Biochemist: The target is a GmrSD restriction endonucleases N-terminal domain-containing protein.

Target sequence: MNRLTPKRRYYTNTKNFVISVYEAWLEDGYINMNPDYQRPLVWDTENKRMFIENLINDFPVGAIAMAKIDDGSRYEIEIVDGKQRLNAIFSFMKDEFSIAGNDDSMLYYSDFTPAEKRRFRNLGLPAIMMEESTREDRLEYFYKTNFFGVPQSEEHRQHVISLLQDEQLKNN

Starting minibinder: MARRLGRLDARSRRILEAVIEQAERIYEEYAGKSDEEDAKKAVRRYVFKVLLDHGDNPVLQNFILYFAEDNYLR

Co-folded model of the target and the binder:
């Protein structure tokens, strides 16, 4: 029993905040998007476009990770994982790139009707919230989430792409 | 406003009403002792914490934000 008792406990809750909540929190300066262990923004425009299109089409996106912090800074929340995804959302809402509609039209956020903008802002982005964490907890979470395990090979990636292409041809 | 409240179930409506009442109390308490920006900041911090507690209720999230945006979030 005691040898299986966790040495550390990640006190977490699952959340599903809508985009407008993230927007409000960022605008008011409560979220640190850029803790020192996160990579710089590295998604190109196509990566951002695909993510936004996935969100709009109800693709089951993975949860981001956030932590409540009290470290003397102005921030209440630290983004532990999900900087690229949040940046893609905010960059789209700032008209920095367009997405493909179902009719292949290219649409900027400003091209959306008021109803389409409301629908976008009401989309959920799931989050794991670390309700209590130390800096060591957040670093360990980041490490285990981003580096732990065996990376999938390029060979495997090409295999899956080939299978996907085969299935798409069956539907044509 | 009344048409939009019809989309909110009775439990969530009670929560929203409680949030509005508490935000007003916080605002009035601070405004009597300090400047208006301090009062708004105190309300914003309260609203932020409430939103963290209701991360499974997007309709309520939007109503809380709508209430706060005109007076407290700017």
């Amino acid at each position: 029993m005691n040898r299986l008792t966790p040495k550390r406990r990640y006190y977490t809750n699952t959340k599903n905040f809508v985009i407008s909540v993230y927007e409000a929190w960022l605008e008011d300066g409560y979220i640190n998007m850029n803790p020192d262990y996160q990579r710089p923004l590295v998604w190109d425009t196509e990566n951002k476009r695909m993510f936004i299109e996935n969100l709009i089409n109800d693709f089951p996106v993975g949860a981001i990770a956030m932590a409540k912090i009290d470290d003397g800074s102005r921030y209440e929340i630290e983004i532990v994982d999900g900087k690229q995804r949040l940046n893609a959302i905010f960059s789209f809402m700032k008209d920095e790139f367009s997405i493909a509609g179902n009719d292949d039209s290219m649409l900027y956020y400003s091209d959306f009707t008021p109803a389409e903008k409301r629908r976008f802002r009401n989309l959920g982005l799931p989050a794991i919230m670390m309700e209590e964490s130390t800096r060591e907890d957040r670093l360990e979470y980041f490490y285990k989430t981003n580096f732990f395990g065996v990376p999938q090979s390029e060979e495997h990636r090409q295999h899956v792409i080939s299978l996907l292409q085969d299935e798409q041809l069956k539907n044509n | 406003m009344a048409r939009r409240l019809g989309r909110l179930d009775a439990r969530s409506r009670r929560i929203l009403e409680a949030v509005i009442e508490q935000a007003e109390r916080i605002y009035e308490e601070y405004a009597g002792k300090s400047d208006e920006e301090d009062a708004k900041k105190a309300v914003r911090r309260y609203v932020f914490k409430v939103l963290l507690d209701h991360g499974d209720n997007p309709v309520l999230q939007n109503f809380i934000l709508y209430f706060a945006e005109d007076n407290y979030l700017r």

Structural biologist: Every structure and binding outcome here is predicted from a modeled interface, not measured.

Biochemist: The first candidate swaps binder residues R45N and F48V. R45 forms a salt bridge with target E76, and F48 rests against target W25, Y30 and E76.

Structural biologist: The pair is predicted to be neutral, so the starting design remains the parent. N45 loses the bridge, but V48 still touches target W25 and Y30. That bridge seems dispensable, and a smaller hydrophobe may suffice at 48.

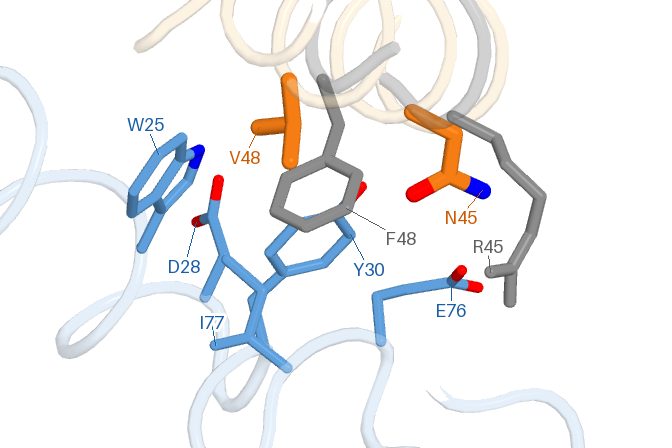
F48V and R45N near target W25, Y30 and E76, with old side chains gray, new ones orange and target residues blue. Throughout, dashed lines are the polar contacts of just the one model drawn; only those that persist from model to model count as bonds in the text.

Biochemist: What about F48N with L51A? Both original side chains touch target W25, and L51 also meets target V21.

Structural biologist: These are predicted to be deleterious, with no reliable docking. A polar amide and a small methyl group probably cover this hydrophobic patch too poorly.

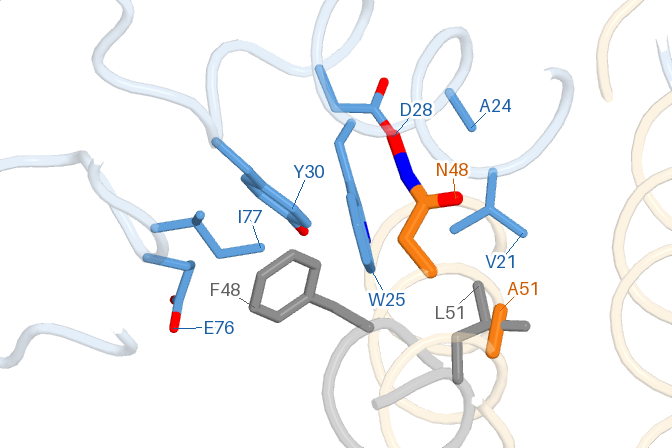
F48N and L51A near target V21, W25 and Y30.

Biochemist: And R44S with L65D? R44 pairs with target D28, while L65 lies against target S20 and V21.

Structural biologist: The prediction is deleterious, and the binder's placement is uncertain. Losing a salt bridge or putting a carboxylate beside a valine could each be costly.

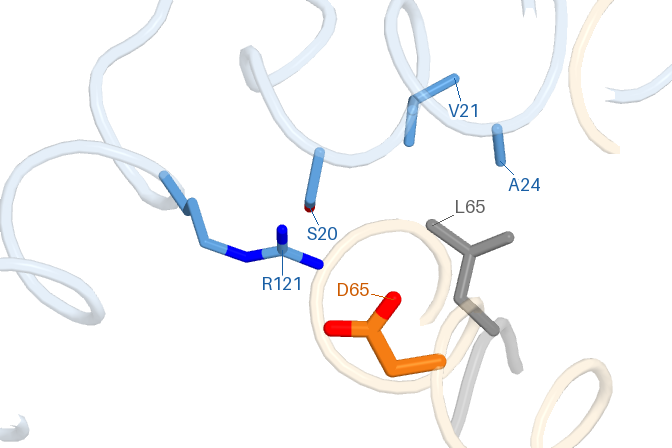
L65D, overlaid on the parent's pose, near target S20, V21 and A24.

Biochemist: Next come L52G and N62Q. L52 hydrogen-bonds through its backbone to target K15 and touches target W25, K68 and I77. N62 only grazes target V18, S20 and N122.

Structural biologist: Together they are predicted to be neutral, and the parent stays. G52 keeps only the backbone bond, while Q62 hydrogen-bonds to target N122. Either the leucine side chain matters little or gains elsewhere offset its loss.

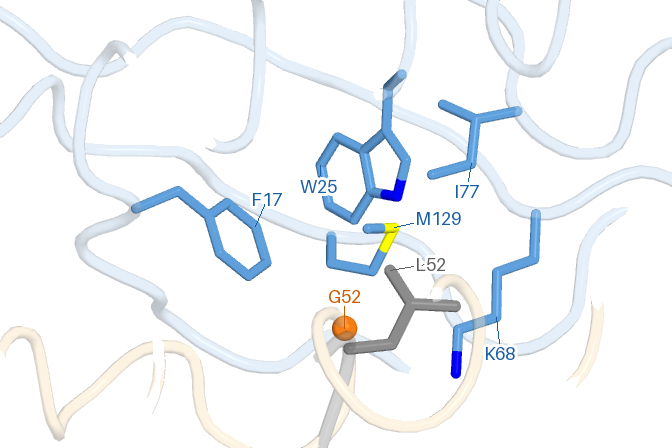
L52G near target W25, K68 and I77.

Biochemist: Take R44L, F48Q, L65Q and E69L. The old residues meet target D28, the W25 patch, S20 and V21, and, faintly, R121, respectively.

Structural biologist: This set is predicted to be deleterious and yields no dependable arrangement. Making two hydrophobic contacts polar while removing a salt bridge is a plausible cause, though no single swap can be blamed.

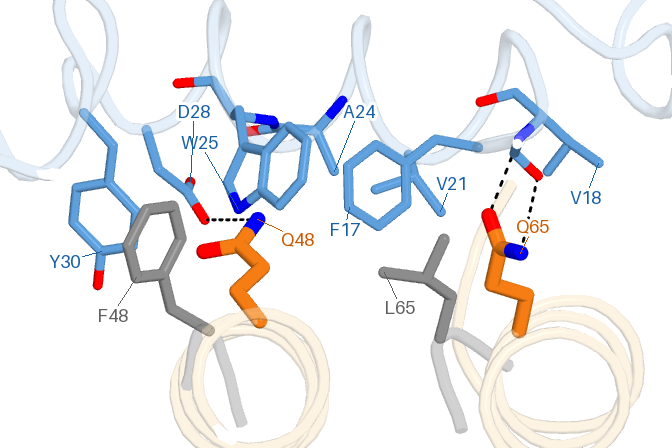
F48Q and L65Q near target V21, W25 and Y30.

Biochemist: How about Q61W and L65I? Q61 hydrogen-bonds to the backbone of target V18 and touches target F17 and V21, beside L65's contact with target S20 and V21.

Structural biologist: They are predicted to be deleterious, with no trustworthy pose. Tryptophan may be too bulky to reproduce glutamine's bond to the strand, although branched isoleucine could also fit poorly.

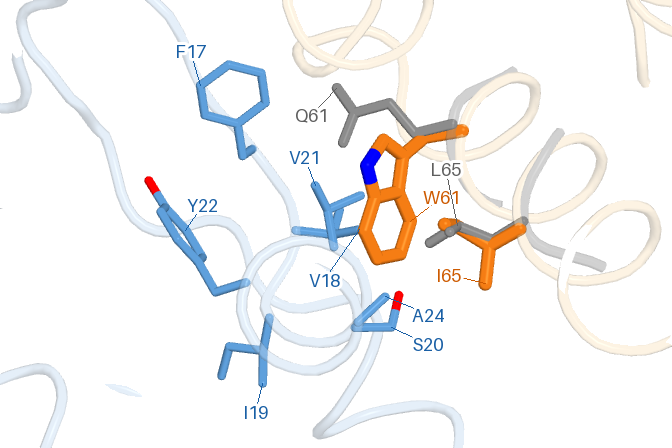
Q61W and L65I, overlaid on the parent's pose, near target F17, V18 and V21.

Biochemist: What does A68K do alone? A68 has no consistent contact with the target.

Structural biologist: It is predicted to be beneficial, and this candidate becomes the parent. Binder K68 forms a salt bridge with target D28, which alanine cannot do. That likely explains the gain, even though L52 loses touch with target I77.

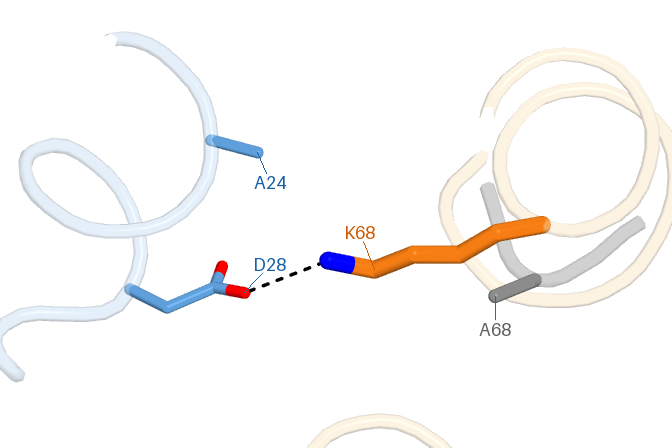
A68K near target A24 and D28.

Biochemist: Now D56N and N62Q. Loop residue D56 makes no lasting contact, while N62 in this parent hydrogen-bonds to target S20 and N122.

Structural biologist: The combination is predicted to be beneficial, so both carry forward. N56 hydrogen-bonds to the backbone of target T14 and N16, and Q62 keeps the bond to target N122. An amide can donate to backbone carbonyls where aspartate cannot, which may help, but neither swap is isolated.

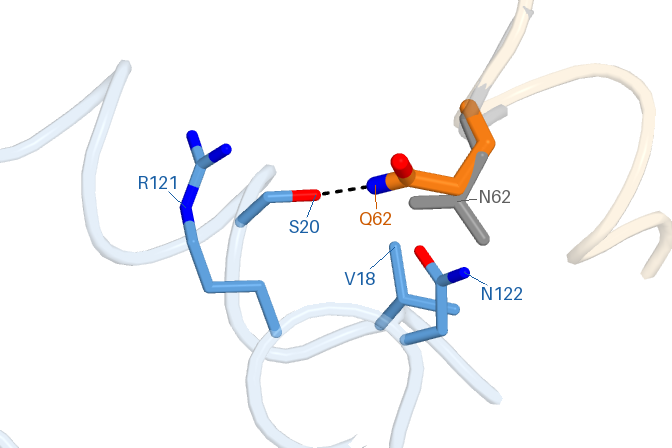
N62Q near target S20, R121 and N122.

Biochemist: And L52M with L65M? L52 now touches target W25 and K68, and L65 still covers target S20 and V21.

Structural biologist: These are predicted to be beneficial and make the new parent. M52 additionally reaches target I77 and M129, while M65 keeps leucine's partners. Binder Y66 gains a hydrogen bond to target N122 as Q62 loses its own, and R44 regains its bridge to target D28. Flexible methionines may let the helices settle more snugly.

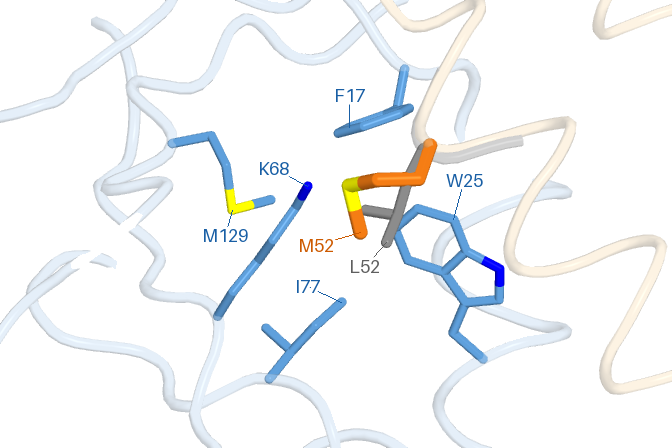
L52M near target W25, I77 and M129.

Biochemist: Consider F48T and Q62N. F48 spans target W25, Y30, E76 and I77, and Q62 leans on target N122.

Structural biologist: The pair is predicted to be strongly deleterious. T48 touches only target W25 and Y30, N62 still meets target N122, and Y66 loses its hydrogen bond. Valine was tolerated with similar packing, so threonine's polarity may matter more than its size, though Q62N could contribute.

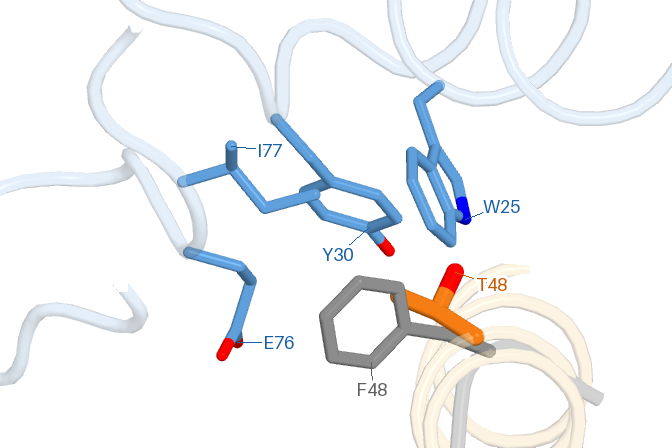
F48T near target W25, Y30, E76 and I77.

Biochemist: What about R45E and M52T? R45 now just brushes target Y30, and M52 contacts target K15, W25, K68, I77 and M129.

Structural biologist: The predicted effect is deleterious. T52 loses target I77 but hydrogen-bonds to target K68, and E45 makes a backbone bond with target Y30. Those contacts don't explain the decline well; repulsion between E45 and target E76 is one possibility.

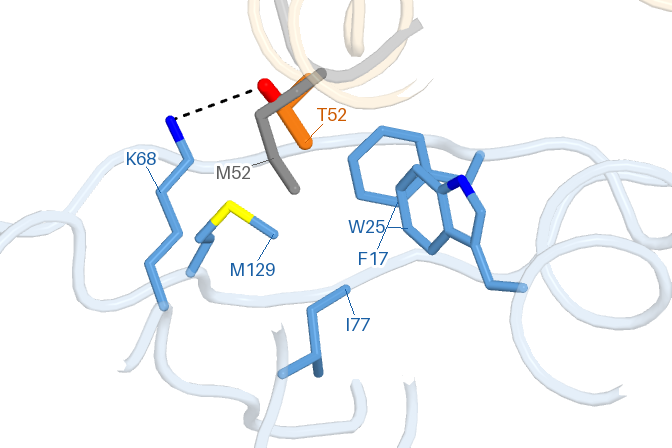
M52T near target W25, K68 and I77.

Biochemist: Then A2S and M52I? A2 has no stable target contact, and M52 sits in that same W25 patch.

Structural biologist: This is predicted to be neutral, leaving the parent unchanged. S2 makes no steady contact either, and I52 retains only target W25 and the backbone bond to target K15. Methionine's extra reach therefore seems optional.

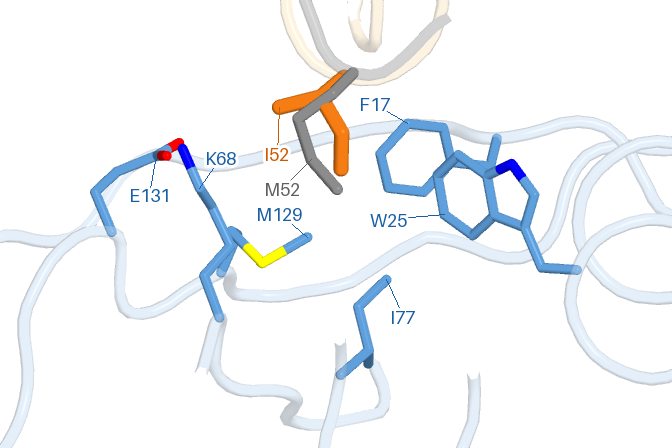
M52I near target W25, I77 and M129.

Biochemist: Another candidate combines P58F, Q61N, E69L and R74K. P58 touches target N16, and Q61 bonds to the backbone of target N16 and V18. E69 pairs with target R121, whose positive charge also lies near binder R74.

Structural biologist: It is predicted to be strongly deleterious, without a credible docked structure. Asparagine may be too short for glutamine's bonds, and leucine cannot form a salt bridge, but the causes are entangled.

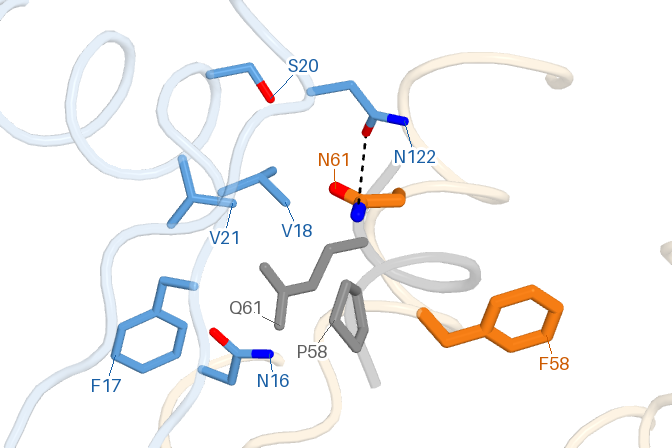
Q61N and P58F near target N16, F17 and V18.

Biochemist: How do L51F and M65R fare? L51 nestles against target V21 and W25, and M65 against target S20 and V21.

Structural biologist: They are predicted to be strongly deleterious. F51 only skims target F17, V21 and W25, while R65 trades its packing for a salt bridge with target E27. The new charge pair apparently cannot make up for the weakened hydrophobic cover.

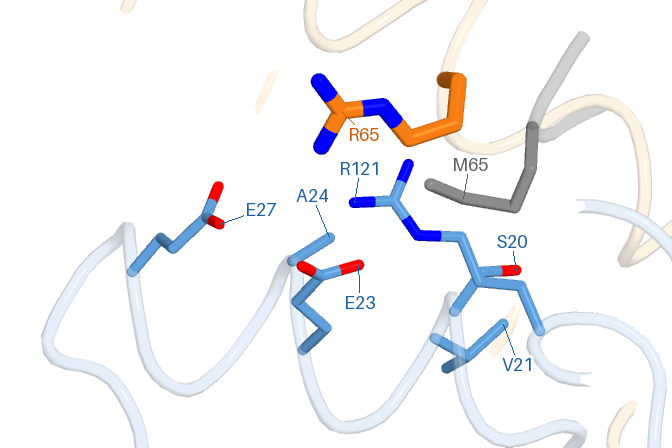
M65R near target S20, V21 and E27.

Biochemist: And Q61Y with R74H? Q61 holds the backbone of target N16 and V18, while R74 sits near the like-charged target R121.

Structural biologist: The prediction is strongly deleterious, with no well-defined pose. Histidine should ease charge repulsion, so suspicion falls on tyrosine. Every candidate replacing Q61 fares badly, though each carries other swaps.

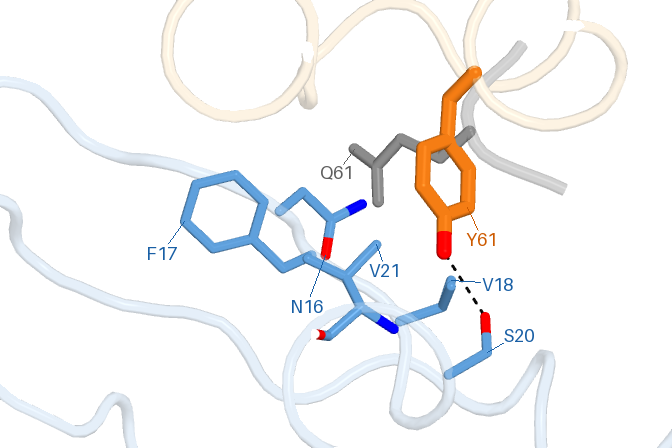
Q61Y near target N16, F17 and V18.

Biochemist: What about R45M, V47I, M52L and P58L? R45 grazes target Y30, V47 has no persistent contact, M52 occupies the target's W25 patch, and P58 touches target N16.

Structural biologist: The set is predicted to be beneficial and becomes the parent. M45 lies against target Y30 and E76, and L58 covers target N16, F17 and V18. I47 makes no steady contact, and L52 keeps only target K15 and W25. N56 also takes over G55's backbone bond to target N16. Broader packing at 45 and 58 may be responsible, but the credit is shared.

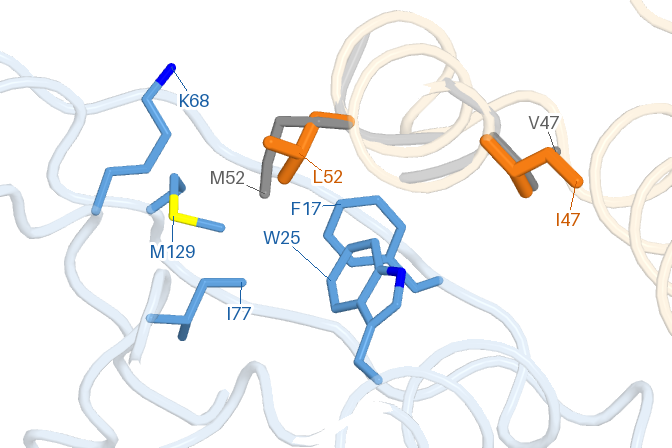
M52L and V47I near target F17, W25 and I77.

Biochemist: Which design is best overall?

Structural biologist: That one, with a confidently modeled interface and far better predicted binding than the start. It carries R45M, V47I, D56N, P58L, N62Q, L65M and A68K, with leucine restored at 52.

Final sequence: MARRLGRLDARSRRILEAVIEQAERIYEEYAGKSDEEDAKKAVRMYIFKVLLDHGNNLVLQQFIMYFKEDNYLR

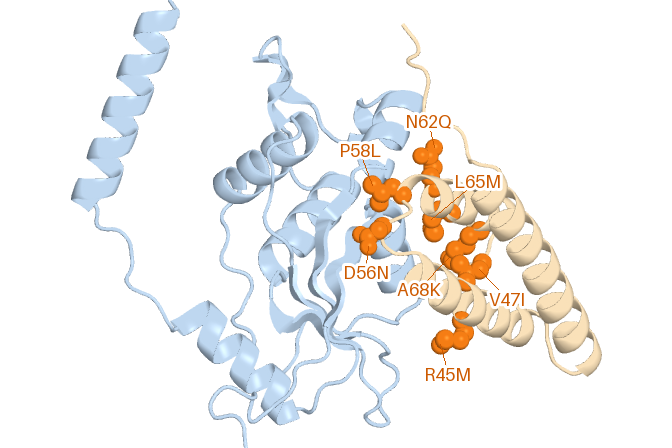
The final complex, with the target pale blue, the binder pale orange and side chains that differ from the start as orange spheres.

Biochemist: So what does this target want from a binder?

Structural biologist: The predictions favor hydrophobic cover over target V21, W25 and Y30, supplied by binder F48, L51 and M65, with M45 alongside. Along the target's T14 to V18 stretch, they favor amides at binder 56 and 61 for backbone hydrogen bonds, with L58 packing nearby. Position 52 tolerates several side chains while keeping its backbone bond to target K15.

At the edges, they favor positive residues at binder 44 and 68 facing target D28, and glutamate at 69 facing target R121. Only A68K shows its predicted benefit alone. With the caution that other swaps came in groups, the predictions argue against polar residues at 48, polar or charged ones at 65, much smaller or bulkier ones at 51, and replacing Q61.